A nanobody against the transcriptional regulator ImmR

The target was ImmR, a helix-turn-helix transcriptional regulator from Ruminiclostridium, or possibly one domain of it. The site comprised a helix near each end of the chain, neighbouring loop residues and the C-terminal tail.

Target sequence: MNIGENLKYLRIQRNMTQKEIAKILGVATNTYTQYETNYRQPDIGTLVKLADYYMISLDILVGRMKFTA

Starting nanobody (VHH): EVQLVESGGGLVQAGDSLRLSCTASGRTSDILIVAWFRQAPGKEREFVSVILLVLGKTDYADSVRGRFSISADSAKNTVYLQMNSLKPEDTAVYYCAVILRSSGTVVVSPSTMDHWGQGTQVTVSS

Computed backbone of the complex, before any changes:
């Protein structure tokens, strides 16, 4: 699973800075940057905030899905 | 309710290109996944390509990878299938289908899709 790339994609599509998302999450900007680079994994509470903010399920957010033919 | 209309099919020669369109109407904000399937005479409906709209992630059947490209234009509620280097074996009825956010699944198969279009014929002559 590659949560950091998903987070970056979602943020950029909404023309938001890392600072703006970090403020929504209540974390330091550097902490959020570490989420996007996969250096740090968000805790469950932070994942729920992100899923709620972007209005998607946790499964989609963390990449727990597979396209199968 | 979501309605899907495919267009862009036709008769072309091997090596030609076609672009199919799938235009959605109704409650389009619920659409999570758009997929293309195709059904050749005497065969089962098979997966061609998929896009996960919220993340822009795409995938392709091996038989079309490198030749077909899926994309979306959210302003037009339309998903495209660009088909390049067409071969006679690409001849089929092409269907677009969707999975809604409410479905609870991201598995793409003929049995998991929530809504289907009526299909558009693509015929590739040698």
């Amino acid at each position: 699973m590659n949560i950091g790339e998903n987070l970056k994609y979602l943020r950029i599509q909404r023309n938001m800075t890392q600072k703006e998302i970090a403020k929504i999450l209540g974390v330091a900007t550097n902490t959020y940057t570490q989420y996007e680079t996969n250096y740090r994994q968000p805790d469950i509470g932070t994942l729920v905030k992100l899923a709620d903010y972007y209005m998607i399920s946790l499964d989609i957010l963390v990449g727990r899905m597979k396209f199968t033919a | 309710e979501v309605q899907l209309v495919e267009s862009g099919g036709g008769l072309v020669q091997a090596g030609d290109s076609l672009r199919l369109s799938c235009t959605a109407s109704g409650r389009t904000s619920d659409i999570l996944i758009v997929a293309w399937f195709r059904q050749a005479p005497g065969k089962e409906r098979e997966f061609v390509s998929v896009i996960l709209l919220v993340l822009g992630k795409t995938d392709y059947a091996d038989s079309v990878r490198g030749r077909f490209s899926i994309s979306a234009d959210s302003a037009k509620n339309t998903v495209y299938l660009q088909m390049n280097s067409l071969k006679p074996e690409d001849t089929a009825v092409y269907y677009c289908a969707v999975i809604l956010r409410s479905s609870g699944t991201v598995v793409v198969s003929p049995s998991t899709m929530d809504h289907w279009g009526q299909g558009t014929q693509v015929t590739v002559s040698s």

All structures and outcomes here were computed, and none was measured in a laboratory. Numbering runs sequentially along each chain and follows no antibody scheme.

Initially, binder Leu32 in CDR1, Leu52 and Leu55 in CDR2, and Val106 in CDR3 gathered around target Ile60. Binder Val50, Asp59 and Val108 lay against Phe67 in the target's tail. Each candidate was built on the baseline, meaning the best design so far, and compared with it.

The first candidate had tyrosine in place of Ile33 in CDR1, glutamine in place of Gly56 in CDR2, and isoleucine and glutamine in place of Val106 and Val107 in CDR3. Together they were predicted to be helpful, and became part of the baseline. Where Ile33 had grazed target Phe67, tyrosine, with its ring and hydroxyl, packed against target Ile60 and Met65 and hydrogen-bonded to the Arg64 backbone. Position 106 moved from target Ile60 and Met65 to Asp59, Arg64 and Lys66, pairing backbones with Lys66. Binder Gln56 and Gln107 firmed up faint contacts with target Tyr9 and Lys66, respectively. No single substitution could be credited.

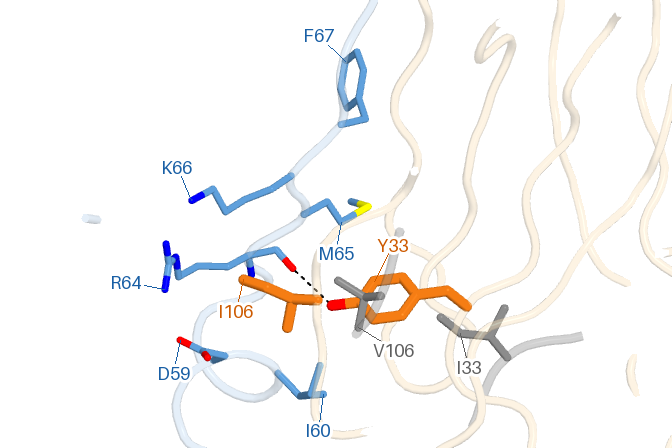
Isoleucine in place of Val106 and tyrosine in place of Ile33, with old side chains gray, new ones orange, and target residues including Ile60, Arg64, Met65 and Lys66 blue. Each close-up shows one of several predicted models, with close polar atoms joined by dashes; a bond that most other predictions lack is treated as absent in the text.

Isoleucine in place of Leu32, histidine in place of Tyr33, and aspartate in place of both Leu52 and Val108 were predicted to be very harmful. No reliable binding pose emerged. The first three positions had all touched target Ile60, so putting a charge beside that nonpolar side chain may have been costly.

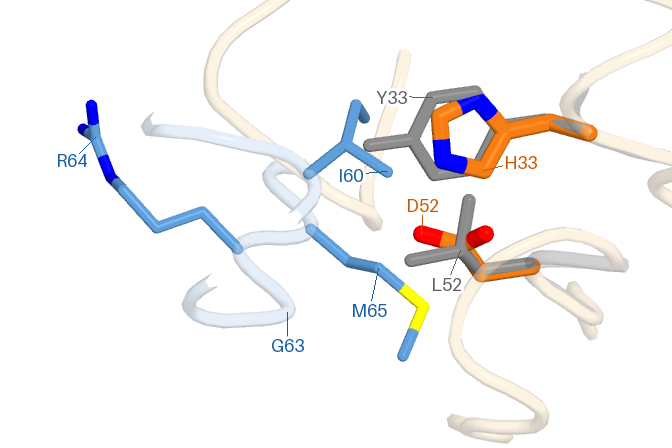
Binder His33 and Asp52, overlaid on the earlier pose, with target Ile60, Gly63, Arg64 and Met65.

The next candidate combined proline in place of Tyr33, tyrosine in place of Leu55, glutamate in place of binder Asp59 and phenylalanine in place of Arg101 in CDR3. It was predicted to be severely harmful, and its placement was uncertain. Proline could not supply tyrosine's hydrogen bond to target Arg64, and a ring might have fitted poorly where Leu55 had met target Asn6 and Leu10.

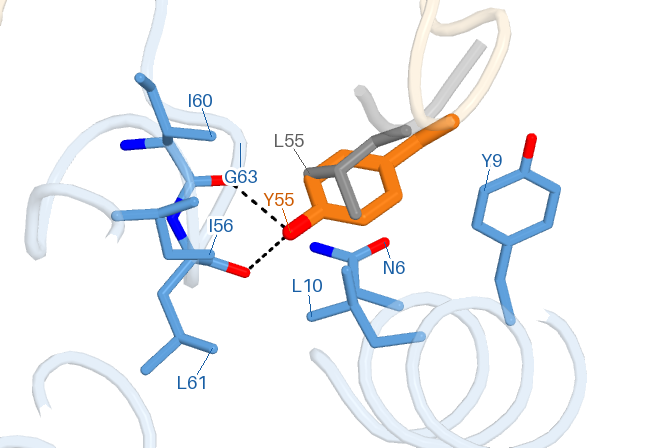
Tyrosine in place of Leu55, with target Asn6, Tyr9, Leu10 and Ile60.

With methionine in place of Leu32 and glutamate in place of Leu55, the predicted effect was strongly harmful. The complex had no dependable structure. The leucines had covered target Ile60 and Leu10, respectively, and a carboxylate would probably suit that surface badly, though methionine may have contributed.

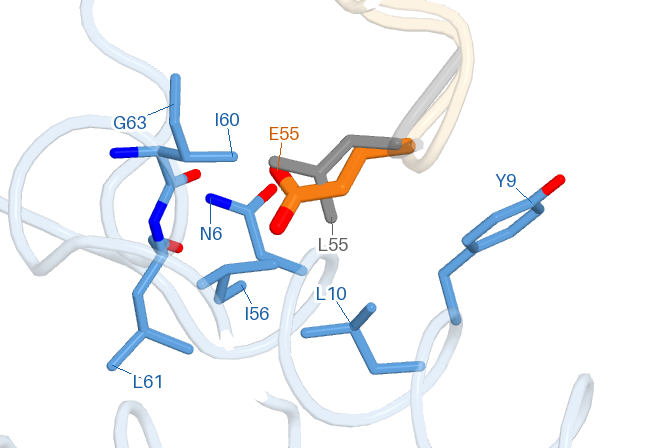
Glutamate in place of Leu55, overlaid on the earlier pose, with target Asn6, Leu10 and Ile60.

Phenylalanine in place of Leu55 and leucine in place of Ile106 were also predicted to be very harmful, leaving the pose unresolved. Both substitutions kept nonpolar character, which suggested that shape mattered beside target Asn6 and Leu10, beside target Arg64 and Lys66, or in both places.

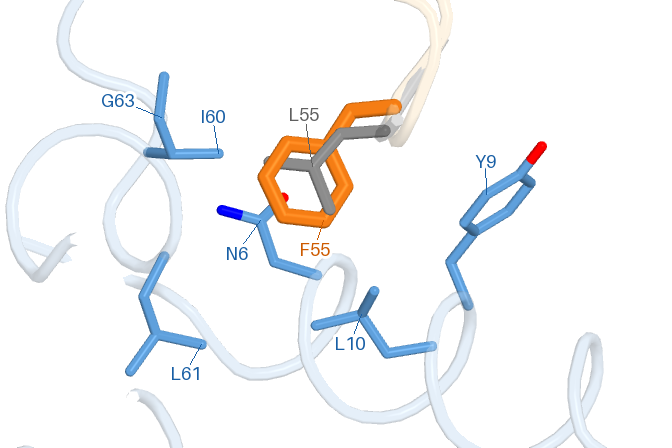
Phenylalanine in place of Leu55, with target Asn6, Tyr9 and Leu10.

Glycine in place of binder Asp59 in CDR2 and alanine in place of Asp114 in CDR3 were predicted to be very helpful, and both were carried forward. The aspartate at 59 had rested on target Phe67, whereas glycine only brushed it and Met65. Binder Val50 now packed against that ring, and framework Asp62 reached target Ala69. Removing a charged side chain may have let the tail settle closer. Position 114 made no lasting contact before or after, but its contribution could not be excluded.

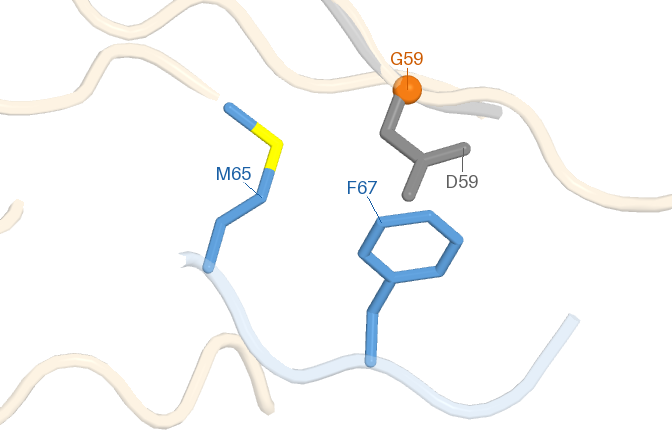
Glycine in place of binder Asp59, with target Met65 and Phe67.

Valine in place of Leu32, arginine in place of Gly59, and leucine in place of both Arg101 and Ile106 made a combination predicted to be highly harmful. The binder could not be placed reliably. Arginine returned bulk and charge to the vicinity of target Phe67, one possible cause alongside the reshaped side chains facing target Ile60 and Lys66.

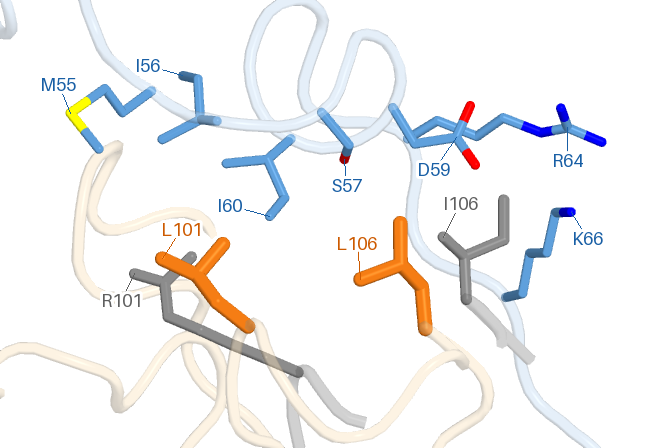
Leucine in place of Ile106 and Arg101, with target Met55, Ile56, Asp59 and Lys66.

Phenylalanine in place of Leu32, paired with tyrosine in place of Leu55, was predicted to be very harmful. No convincing pose remained. Rigid rings may have crowded the spaces where the leucines had met target Ile60, Asn6 and Leu10.

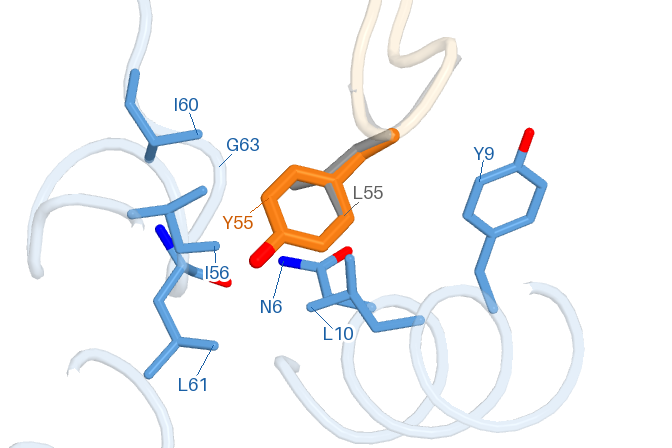
Tyrosine in place of Leu55, overlaid on the earlier pose, with target Asn6, Leu10 and Ile60.

For asparagine in place of Lys57 in CDR2 and histidine in place of Ile106, the predicted effect was again severely harmful, with no trustworthy pose. Lys57 had stretched along target Gly63 and Met65, and Ile106 against target Asp59, Arg64 and Lys66. A short amide and a polar ring may have been poor replacements for that aliphatic packing.

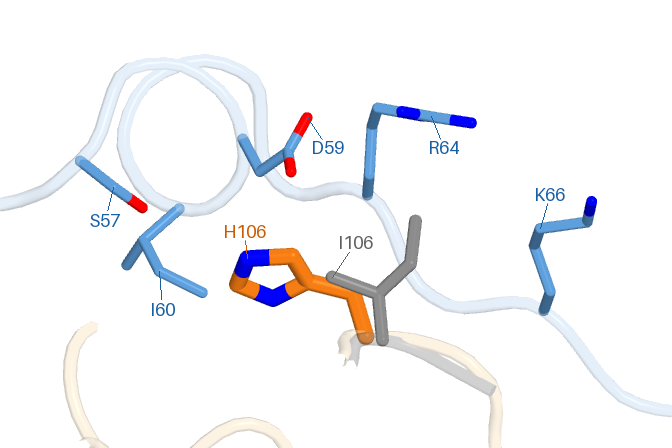
Histidine in place of Ile106, overlaid on the earlier pose, with target Asp59, Arg64 and Lys66.

Tryptophan in place of Lys57 and glutamate in place of Gln107 were predicted to be strongly harmful. Tryptophan kept the contacts with target Gly63 and Met65 and added a hydrogen bond to Asn6. Glutamate, despite its complementary charge, scarcely reached target Lys66, losing glutamine's packing and its bond to that residue's backbone. Binder Tyr33 also lost its bond to target Arg64. These losses apparently outweighed the gains, which included a bond from binder Arg101 to the target's Met55 backbone.

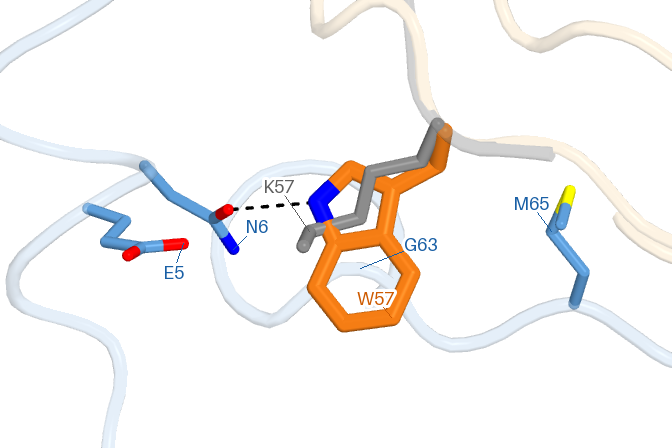
Tryptophan in place of Lys57, with target Glu5, Asn6, Gly63 and Met65.

Another candidate put phenylalanine in place of Leu52 and leucine in place of Thr58, both in CDR2, and was predicted to be very harmful. Its pose was uncertain. Leu52 had fitted against target Ile60 and Gly63, while Thr58 had only skimmed target Met65, and added bulk at either position might have disturbed the fit.

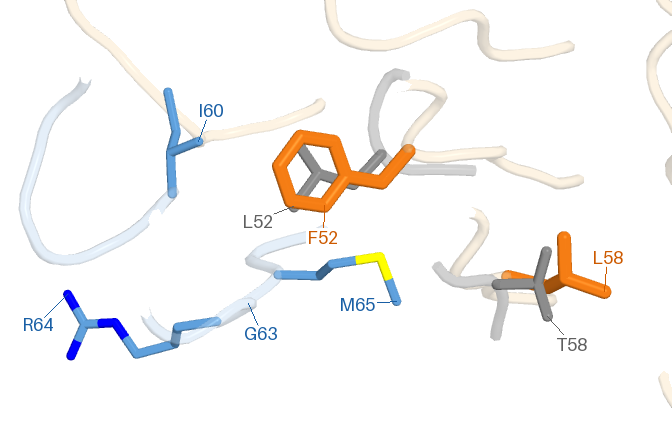
Binder Phe52 and Leu58, with target Ile60, Gly63, Arg64 and Met65.

Threonine in place of both Tyr33 and Ile106, isoleucine in place of Leu52 and glycine in place of Lys57 were predicted to be highly harmful. No clear arrangement of the complex emerged. The set removed much of the side-chain surface that had covered the target from Asp59 to Lys66, a plausible reason for the decline.

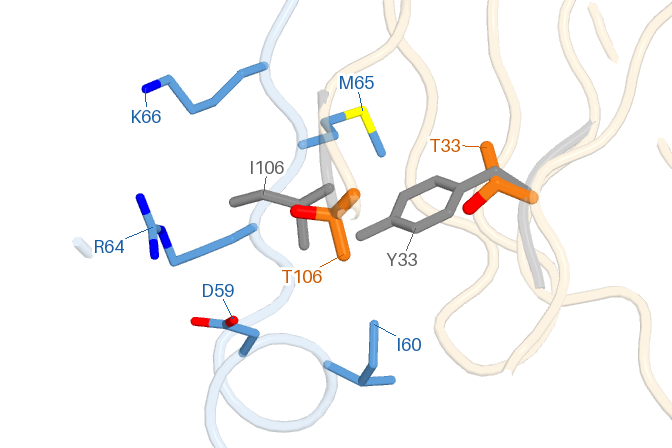
Threonine in place of Ile106 and Tyr33, overlaid on the earlier pose, with target Ile60, Arg64 and Lys66.

Phenylalanine in place of Leu52, this time with valine in place of Ile106, was predicted to be very harmful. Position 52 kept target Gly63 but exchanged Ile60 for Met65. Valine preserved the backbone pairing with target Lys66 but traded Arg64 for Ile60. That pairing seemed insufficient once the surrounding packing had shifted.

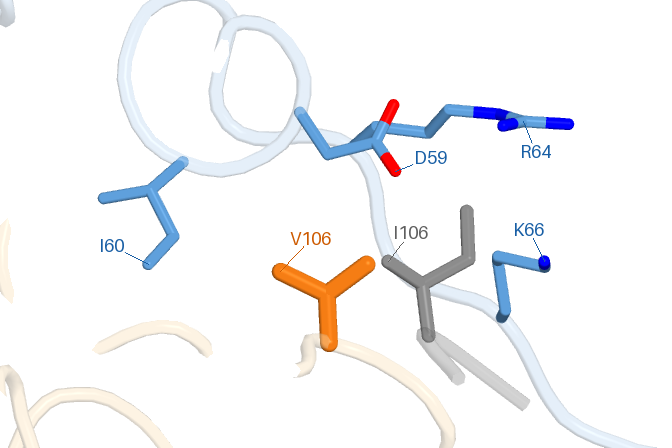
Valine in place of Ile106, with target Asp59, Ile60, Arg64 and Lys66.

Next came phenylalanine in place of Leu55, asparagine in place of Gln56, tyrosine in place of Lys57 and alanine in place of Val108. The set was predicted to be severely harmful and gave no reliable pose. It reshaped the CDR2 stretch facing target Asn6, Tyr9, Leu10 and Met65. Alanine could in principle retain Val108's backbone bond to target Lys66, so CDR2 seemed the likelier source of trouble.

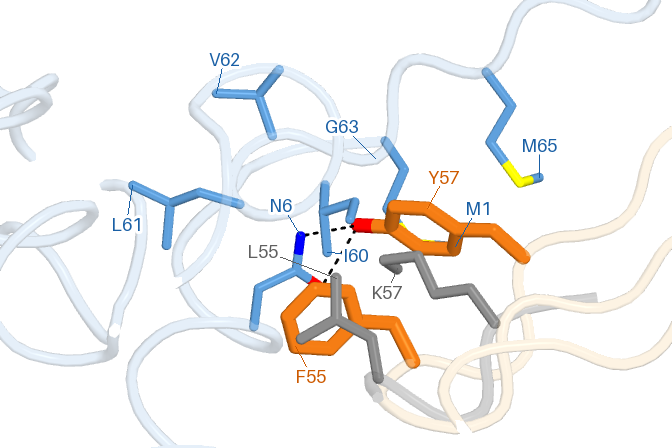
Binder Phe55 and Tyr57, with target Asn6, Ile60, Gly63 and Met65.

Tyrosine in place of Arg101 and asparagine in place of Gly104, both in CDR3, were predicted to be helpful and joined the baseline. Arginine had lightly touched target Met55 and Ile56, and tyrosine merely grazed Ile56. Position 104 had no persistent contact in either form, so the contacts did not explain the gain.

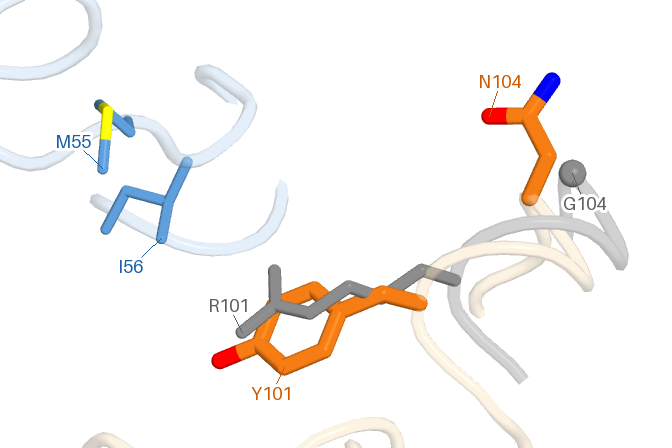
Tyrosine in place of Arg101 and asparagine in place of Gly104, with target Met55 and Ile56.

With threonine in place of Val54 in CDR2 and phenylalanine in place of Tyr101, the predicted effect was harmful. Both positions had made only glancing contacts. Threonine now hydrogen-bonded to target Asn6 and packed against Tyr9, while phenylalanine met target Tyr9, Leu10 and Ile60. However, binder Tyr33 and Leu52 left target Ile60, and binder Leu55 left target Leu10. The new contacts appeared to come at the expense of more useful ones.

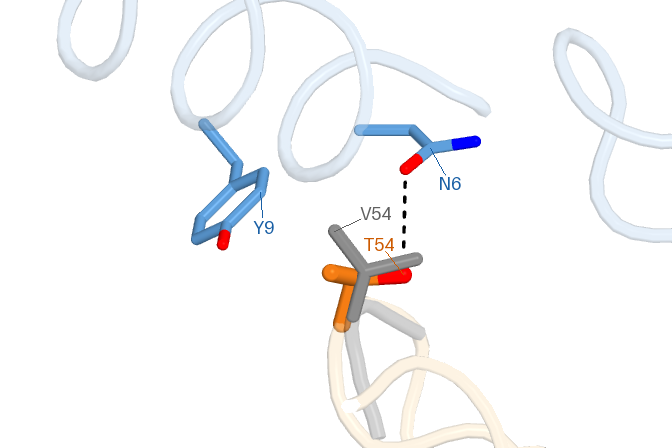
Threonine in place of Val54, with target Asn6 and Tyr9 and the old binder overlaid on the new pose.

Valine in place of Tyr33 and phenylalanine in place of Tyr101 were predicted to be very harmful. Neither new residue held a contact with the target. Valine was presumably too short to reproduce Tyr33's packing on target Ile60 and Met65, and it had no hydroxyl for the Arg64 backbone. Binder Ile106 and Gln107 also stopped packing against target Lys66.

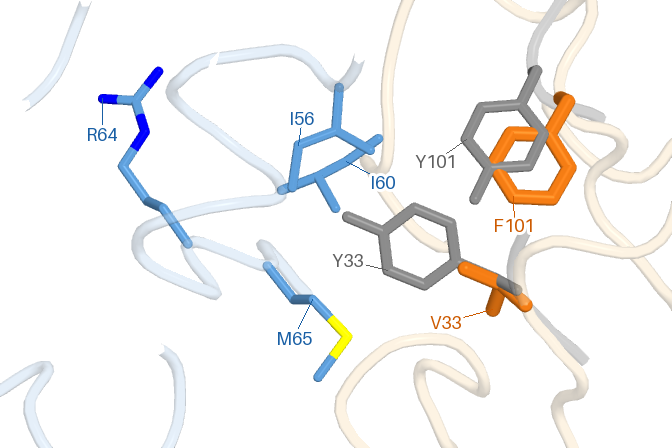
Binder Val33 and Phe101, with target Ile56, Ile60, Arg64 and Met65.

A candidate with methionine in place of Val54 and aspartate in place of Val108 was predicted to be strongly harmful, and its pose was unresolved. Val54 had just reached target Tyr9, Leu10 and Ile60, where a longer chain might have intruded. Aspartate favors extended backbone less than valine does and might have unsettled the pairing with target Lys66.

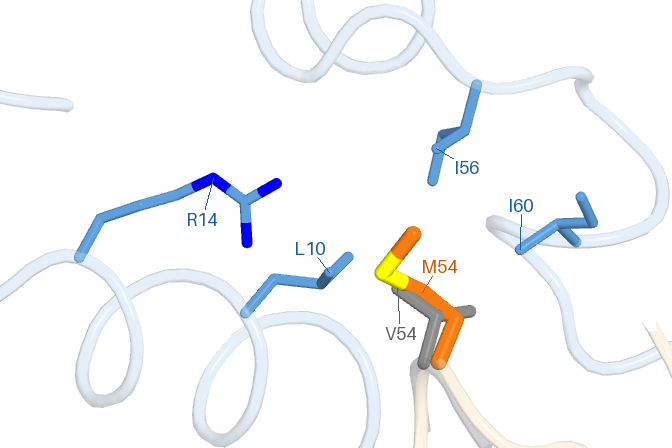
Methionine in place of Val54, with target Leu10, Arg14, Ile56 and Ile60.

Leucine in place of both Tyr33 and Val50, isoleucine in place of Leu55 and methionine in place of Ile106 were predicted to be very harmful. Leu50 added target Met65 to its Phe67 contact, and Met106 spread onto target Ile60, Gly63 and Met65, keeping the backbone bond to Lys66 but not the packing. Yet position 33 lost its hold entirely, position 55 lost target Leu10, and binder Leu52 lost target Ile60. Broader contact elsewhere apparently did not compensate.

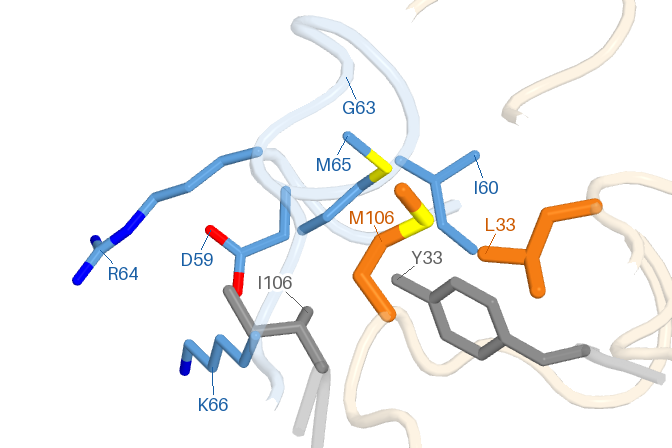
Binder Met106 and Leu33, with target Asp59, Ile60, Arg64, Met65 and Lys66.

The best design overall was the baseline carrying Tyr33, Gln56, Gly59, Tyr101, Asn104, Ile106, Gln107 and Ala114. It was predicted to be far better than the starting nanobody, and its interface was modelled with confidence.

Final sequence: EVQLVESGGGLVQAGDSLRLSCTASGRTSDILYVAWFRQAPGKEREFVSVILLVLQKTGYADSVRGRFSISADSAKNTVYLQMNSLKPEDTAVYYCAVILYSSNTIQVSPSTMAHWGQGTQVTVSS

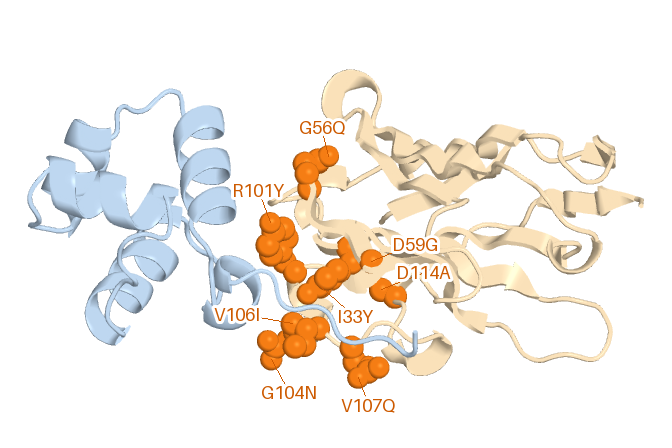
The final complex, with the target pale blue, the binder pale orange and side chains that differ from the start as orange spheres.

The predictions favored a binder that enclosed target Ile60 and followed the target's tail. Binder Leu32, Tyr33 and Leu52 formed the enclosure, with tyrosine offering both nonpolar reach and a hydrogen bond to the target's Arg64 backbone. Against the target's N-terminal helix, binder Leu55 supplied aliphatic packing, supported by Gln56 on target Tyr9 and Lys57 bonded to target Asn6. Along the tail, the binder's beta-branched Ile106 and Val108 paired backbones with target Lys66, and neutral Gln107 bonded to it too. Binder Phe47 and Val50 gave target Phe67 a nonpolar surface, with glycine at nearby position 59.

The predictions disfavored candidates that shortened binder Tyr33, replaced Ile106, or put rings or charges in place of the interface leucines. Because substitutions always came in groups, these preferences were inferences. Across them, keeping the close fit around target Ile60, Leu10 and Lys66 appeared to matter more than adding contacts elsewhere.